Q: The target is Enhancer of rudimentary homolog: MSHTILLVQPTKRPEGRTYADYESVNECMEGVCKMYEEHLKRMNTNSPSITYDISQLFDFIDDLADLSCLVYRADTQTYQPYNKDWIKEKIYVLLRRQAQQAGK

The starting nanobody, numbered sequentially along its chain, is: QVQLQESGGGLVQAGGSLRLSCAASGFTPGSFSSGWYRQAPGKEREFVAWITLRGSISYADSVKGRFTISRDNAKNTVYLQMNSLKPEDTAVYYCARKRYGEFLITYYWGQGTQVTVSS

Predicted starting complex, target first:
Amino acid sequence: MSHTILLVQPTKRPEGRTYADYESVNECMEGVCKMYEEHLKRMNTNSPSITYDISQLFDFIDDLADLSCLVYRADTQTYQPYNKDWIKEKIYVLLRRQAQQAGK
Amino acid sequence: QVQLQESGGGLVQAGGSLRLSCAASGFTPGSFSSGWYRQAPGKEREFVAWITLRGSISYADSVKGRFTISRDNAKNTVYLQMNSLKPEDTAVYYCARKRYGEFLITYYWGQGTQVTVSS
């Protein structure tokens, strides 16, 4: 498992920067999805459900002032940084696998 | 016609236990990603626990060691075992569930069940 640190800057204001820790890349990618889902729930408080397309999630990510993660690399004993594009690609792969595995 | 129905809430003395259940209808049996949030009066909704599609589990720091999430894939039911309850655990508890489709992700939540912990 690769310890992963998510770094979020929602707007241009640096005061809004935050981070979260995860036990793995996949848990971090699920955390990004959850961040968007919480955003949607805030916008739709009276609805019992929300449906989104993966392109809407990616638009949300693109609208963040910054989003990146640091992934621990055992071979170098350092954290490797990855940007929004890498994060979007990992989310796409994760969500495709989950759609194949999920009960329908 | 998807529905999430929470049950198991109620009044309990501090130090006591409750077990919450959330049954989902409109889903086929199988693995699912689901969890719990809570909201106390006048406060923002707070994450409590989550179990992912692959079975990874996470908890809010405030409940670690006291609460246990589990699920029954055959019954489309997720559970929250709450032990060593404190007055600050008093809240409406909401279950939530994700459905993963080929192009769409849907996030569902229930109407909530009240948990009240008296001193």

A: All structures and outcomes here are computed, and none has been tested by experiment.

Q: What does aspartate in place of the binder's Ile105 do?

A: In CDR3, Ile105 pairs backbones with target Tyr52 and rests against Tyr52 and Leu95. Predicted binding is weaker, so isoleucine stays. No reliable pose emerges, but burying a charge among these hydrophobic side chains is probably costly.

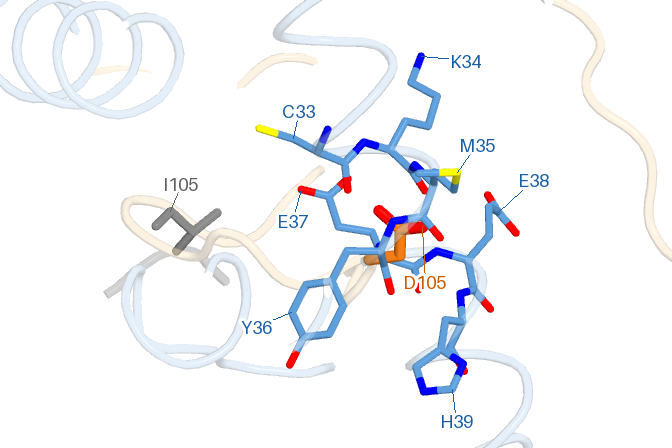
Aspartate in place of Ile105, overlaid on the earlier pose, with the old side chain gray, the new one orange and target residues Cys33 to His39 blue. The close-ups each come from a single predicted structure, whose polar contacts are dashed; the text goes by what most predictions agree on, which may be fewer bonds.

Q: And lysine in place of Gly30, with glutamine in place of Lys98?

A: Gly30 in CDR1 has no lasting contact, while Lys98 in CDR3 forms a salt bridge with target Glu37. The pair is computed to be unfavorable. The variant's placement is uncertain; losing the charge pairing is a plausible cause, though either mutation could be responsible.

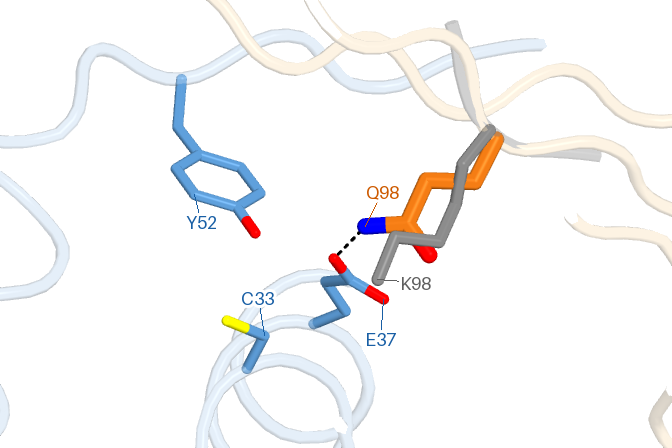
Glutamine in place of Lys98, with target Cys33, Glu37 and Tyr52.

Q: What about tryptophan in place of Ile105 and valine in place of Thr106?

A: Ile105 lies against target Tyr52 and Leu95, and Thr106 hydrogen-bonds to target Thr51. This is a poorer predicted binder, with no dependable pose. Tryptophan may be too bulky, and valine lacks threonine's hydroxyl, but their effects cannot be separated.

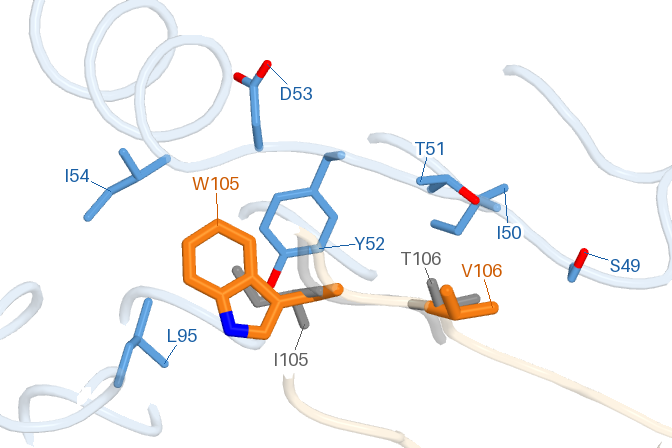
Tryptophan in place of Ile105 and valine in place of Thr106, with target Thr51, Tyr52 and Leu95.

Q: How does phenylalanine in place of Ser31 fare?

A: This CDR1 serine only grazes target Ala102. Predicted affinity is about the same, and the starting design remains the running best. The pose is too uncertain to show what the ring does.

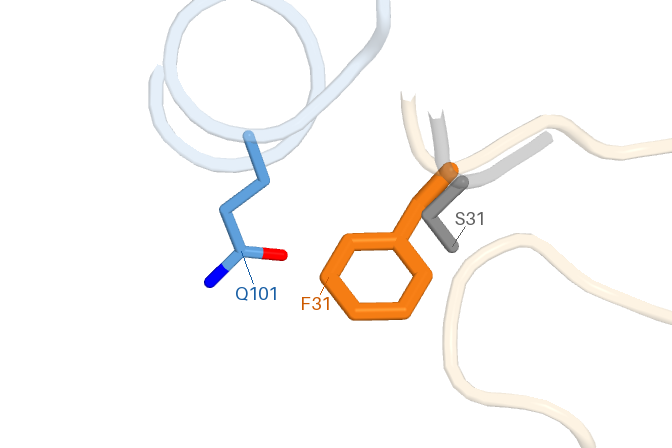
Phenylalanine in place of Ser31, with target Gln101.

Q: And threonine in place of Leu104?

A: Leu104 in CDR3 lies across target strand residues Thr51 and Asp53. The modelled interface improves, making this the running best. Threonine touches only Asp53, but binder Phe103 gains a backbone hydrogen bond with target Ile54. Being beta-branched, threonine favors an extended backbone, which may help lengthen the strand pairing.

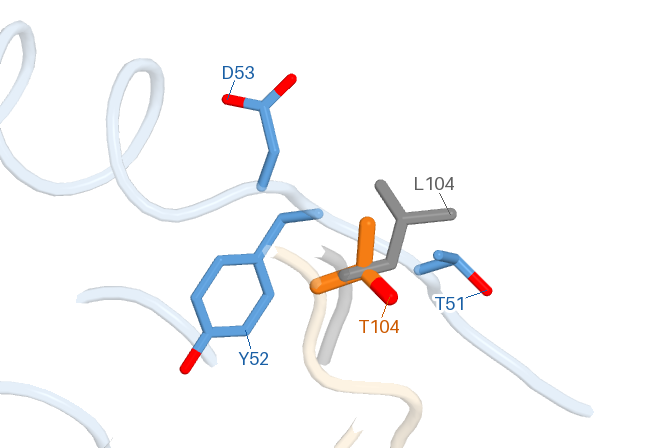
Threonine in place of Leu104, with target Thr51, Tyr52 and Asp53.

Q: What happens with valine in place of Ile105?

A: Isoleucine contacts target Tyr52 and Leu95. Predicted affinity is higher, and Val105 joins Thr104 in the running best. Valine gives up Leu95 but retains the packing and backbone bond with Tyr52, while binder Thr28 gains hydrogen bonds to target Lys104. A smaller, still hydrophobic strand residue may let the binder settle more comfortably.

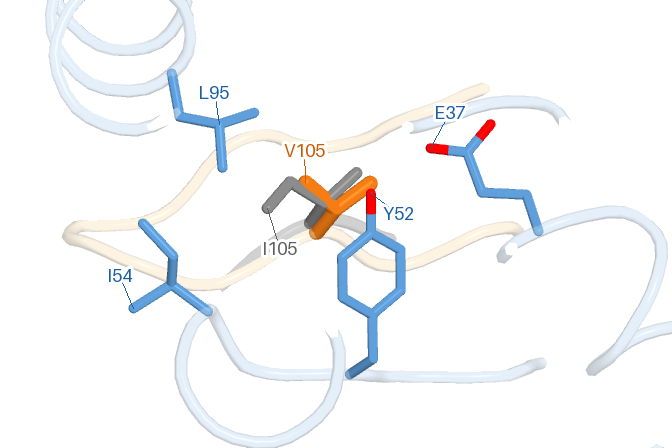
Valine in place of Ile105, with target Glu37, Tyr52, Ile54 and Leu95.

Q: And isoleucine in place of Tyr107?

A: This CDR3 tyrosine hydrogen-bonds to target Glu37, leans on Glu37 and Lys41, and pairs backbones with Ile50. Predicted binding is essentially unchanged, so tyrosine stays. Isoleucine preserves the Glu37 packing and the backbone bond, suggesting the hydroxyl is dispensable. Elsewhere, new packing may offset the loss of binder Thr28's contacts.

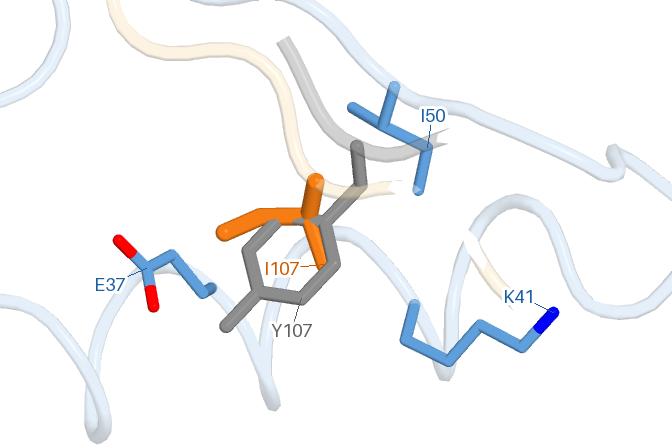
Isoleucine in place of Tyr107, with target Glu37, Lys41 and Ile50.

Q: What about glutamine in place of Pro29, with alanine in place of Tyr100?

A: Pro29 in CDR1 brushes target Gly103, and Tyr100 in CDR3 covers target helix residues Gln98 and Ala99. Predicted binding is far weaker, and no trustworthy pose results. Removing the ring probably sacrifices helix packing, although losing proline's rigidity could also matter.

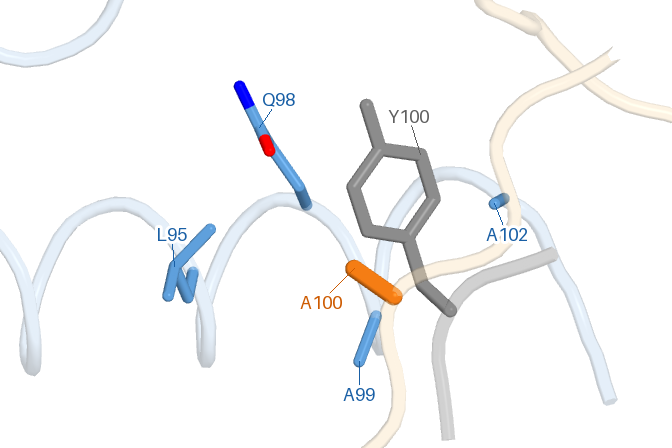
Alanine in place of Tyr100, with target Leu95, Gln98, Ala99 and Ala102.

Q: How does glycine in place of Phe103 compare?

A: Phe103 in CDR3 sits against target Ile54 and Tyr92 and bonds to Ile54's backbone. The modelled interface deteriorates. Glycine keeps the backbone bond but loses the packing, and binder Arg54 loses its salt bridge with target Glu30. This patch seems to need a hydrophobic side chain, and glycine may also loosen the strand.

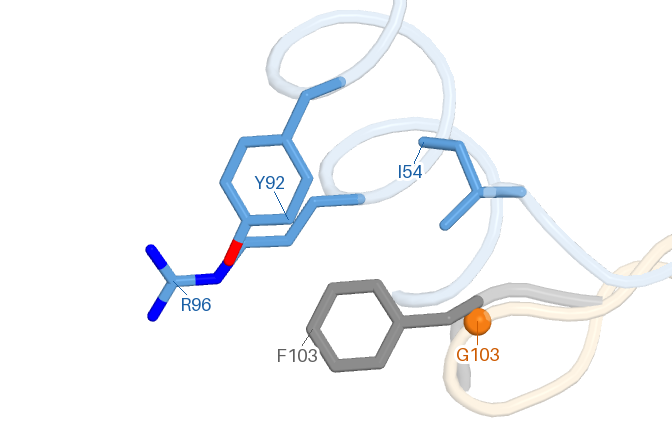
Glycine in place of Phe103, with target Ile54, Tyr92 and Arg96.

Q: And alanine in place of Gly30, with aspartate in place of Tyr107?

A: Gly30 now skims target Gly103, while Tyr107 contacts target Glu37, Lys41 and Ile50. Predicted affinity is lower. Ala30 finds no consistent partner. Asp107 keeps the backbone bond and forms a salt bridge with Lys41, but also sits near the negative Glu37. Repulsion may outweigh the attraction, though alanine's share is unknown.

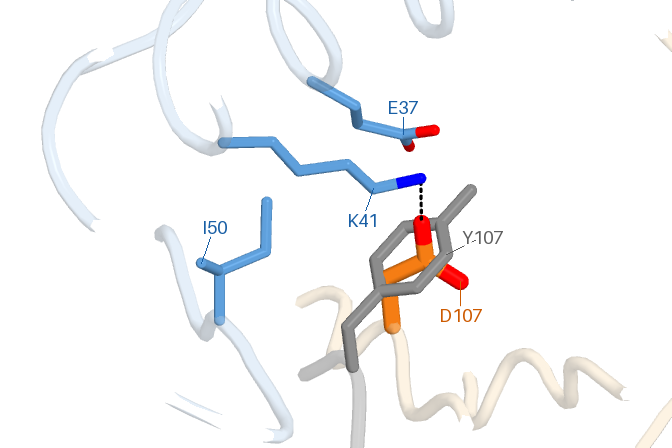
Aspartate in place of Tyr107, with target Glu37, Lys41 and Ile50.

Q: What does aspartate in place of Leu53 do?

A: Leu53 in CDR2 nestles against target Gln98 and Ala102. The mutation is computed to be unfavorable. Aspartate hardly reaches target Gln98 and Gln101, and binder Thr28 lets go of target Lys104. A short, charged side chain probably covers this helix end less well than leucine.

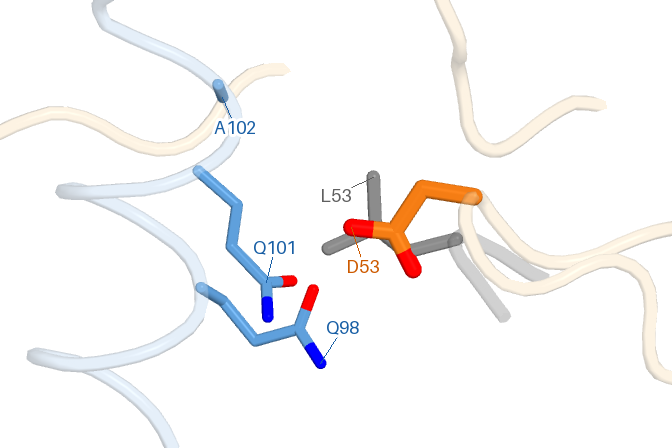
Aspartate in place of Leu53, with target Gln98, Gln101 and Ala102.

Q: And aspartate in place of Thr28?

A: Thr28 in CDR1 touches target Lys104 and hydrogen-bonds to its backbone. The variant is a poorer predicted binder. Asp28 makes no stable contact, and binder Ser31 and Tyr37 lose hydrogen bonds too. Those losses may contribute, but Thr28's contacts also vanish in an earlier neutral variant, so they are not a full explanation.

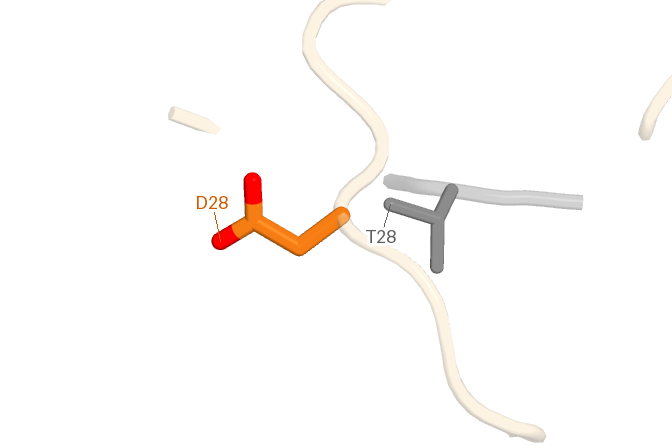
Aspartate in place of Thr28, with the earlier binder overlaid on the new pose and no target residue near enough to draw.

Q: What about leucine in place of Phe103, with isoleucine in place of Tyr107?

A: Phe103 touches target Ile54 and Tyr92; Tyr107 touches target Glu37, Lys41 and Ile50. Predicted binding is far stronger, and both mutations enter the running best. Both backbone bonds persist, Ile107 rests on Glu37, and Leu103 reaches target Arg96 as well as Ile54 and Tyr92. Since Ile107 alone is neutral, the gain appears to depend on Leu103, alone or in combination. Leucine may fit this patch better than a flat ring.

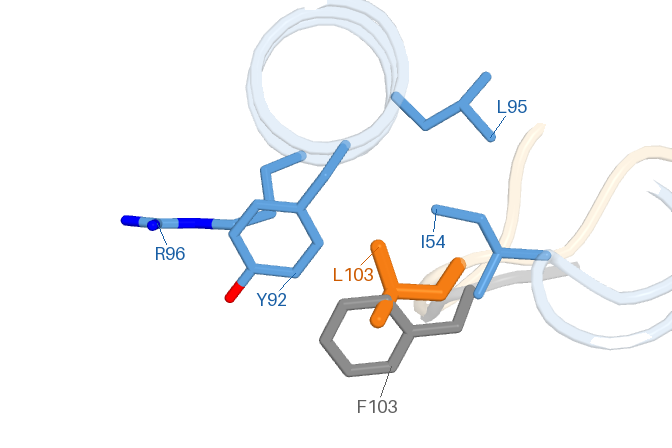
Leucine in place of Phe103, with target Ile54, Tyr92, Leu95 and Arg96.

Q: How does asparagine in place of Tyr108 fare?

A: Tyr108 in CDR3 lies over target Ser49. The modelled interface deteriorates sharply. Asparagine hydrogen-bonds to Ser49 instead, while binder Thr52, Leu53 and Tyr100 each lose some packing. A small polar group apparently cannot replace the ring's broad surface.

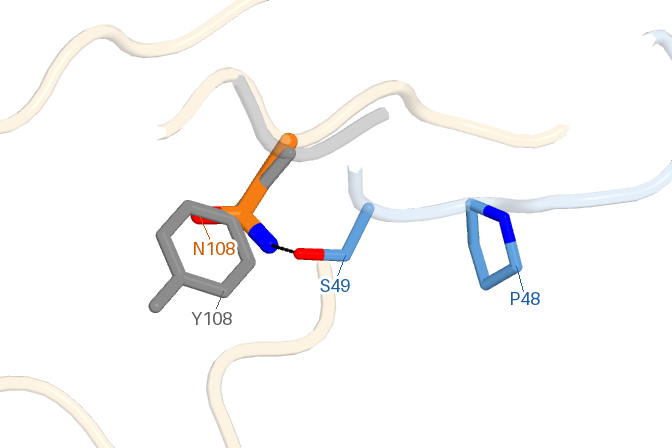
Asparagine in place of Tyr108, with target Pro48 and Ser49.

Q: And arginine in place of Tyr100, with serine in place of Thr104?

A: Tyr100 now spans target Leu95, Gln98 and Ala102, and Thr104 meets target Asp53. Predicted affinity is much lower, with no convincing pose. Arginine may suit that largely nonpolar surface poorly, and serine favors strands less than threonine, but neither effect is isolated.

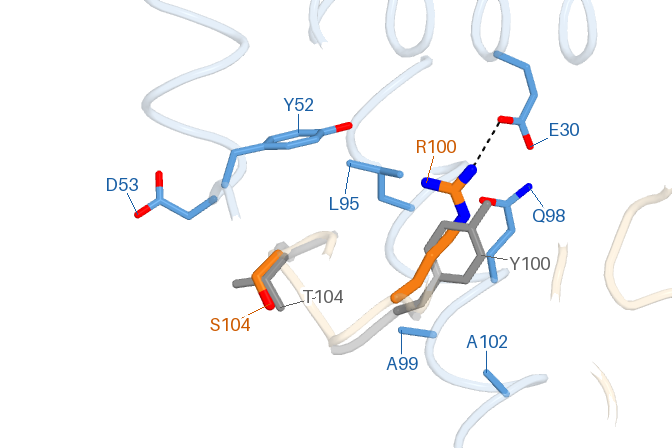
Arginine in place of Tyr100 and serine in place of Thr104, with target Asp53, Leu95, Gln98 and Ala102.

Q: What about tyrosine in place of Phe32, with glycine in place of Glu102?

A: Neither Phe32 in CDR1 nor Glu102 in CDR3 consistently touches the target. The pair is computed to be unfavorable. Tyr32 meets target Gly103 and bonds to Lys104's backbone, while Gly102 only brushes target Leu95, Arg96 and Ala99. These contacts do not explain the decline; glycine may make CDR3 too flexible.

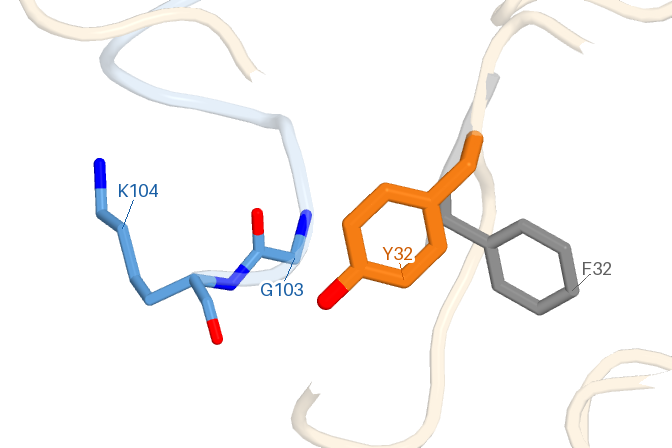
Tyrosine in place of Phe32, with target Gly103 and Lys104.

Q: Which design is best overall?

A: The one carrying Leu103, Thr104, Val105 and Ile107. It is a far better predicted binder than the start, although its interface is modelled with only moderate confidence. Its sequence is: QVQLQESGGGLVQAGGSLRLSCAASGFTPGSFSSGWYRQAPGKEREFVAWITLRGSISYADSVKGRFTISRDNAKNTVYLQMNSLKPEDTAVYYCARKRYGELTVTIYWGQGTQVTVSS

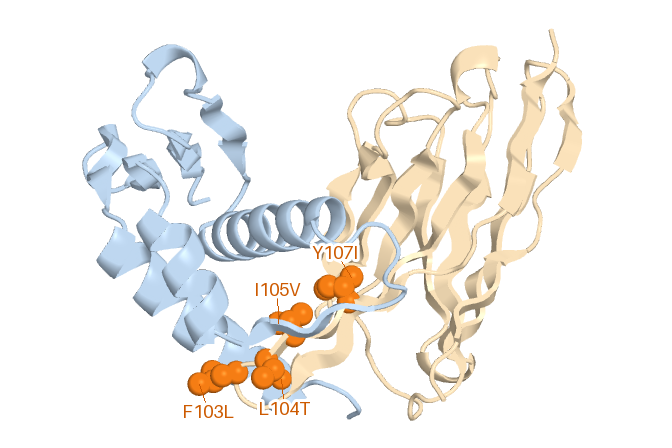
The final complex, with the target pale blue, the binder pale orange and the mutated side chains as orange spheres.

Q: What does this target want from a binder?

A: The predictions favor an extended strand in which binder positions 103, 105, 107 and 109 pair backbones with target Ile54, Tyr52, Ile50 and Pro48. They prefer leucine at 103 and beta-branched residues after it: threonine at 104, compact valine at 105, and isoleucine at 107 alongside Leu103. Binder Thr106 bonds to target Thr51, and framework Trp109 adds packing.

Around that strand, they favor hydrophobic Leu53, aromatic Tyr108 and, judging only from paired mutations, aromatic Tyr100 and a positive Lys98 facing target Glu37. They disfavor aspartate at binder positions 28, 53, 105 and probably 107, glycine at 103, asparagine at 108, and possibly great bulk at 105.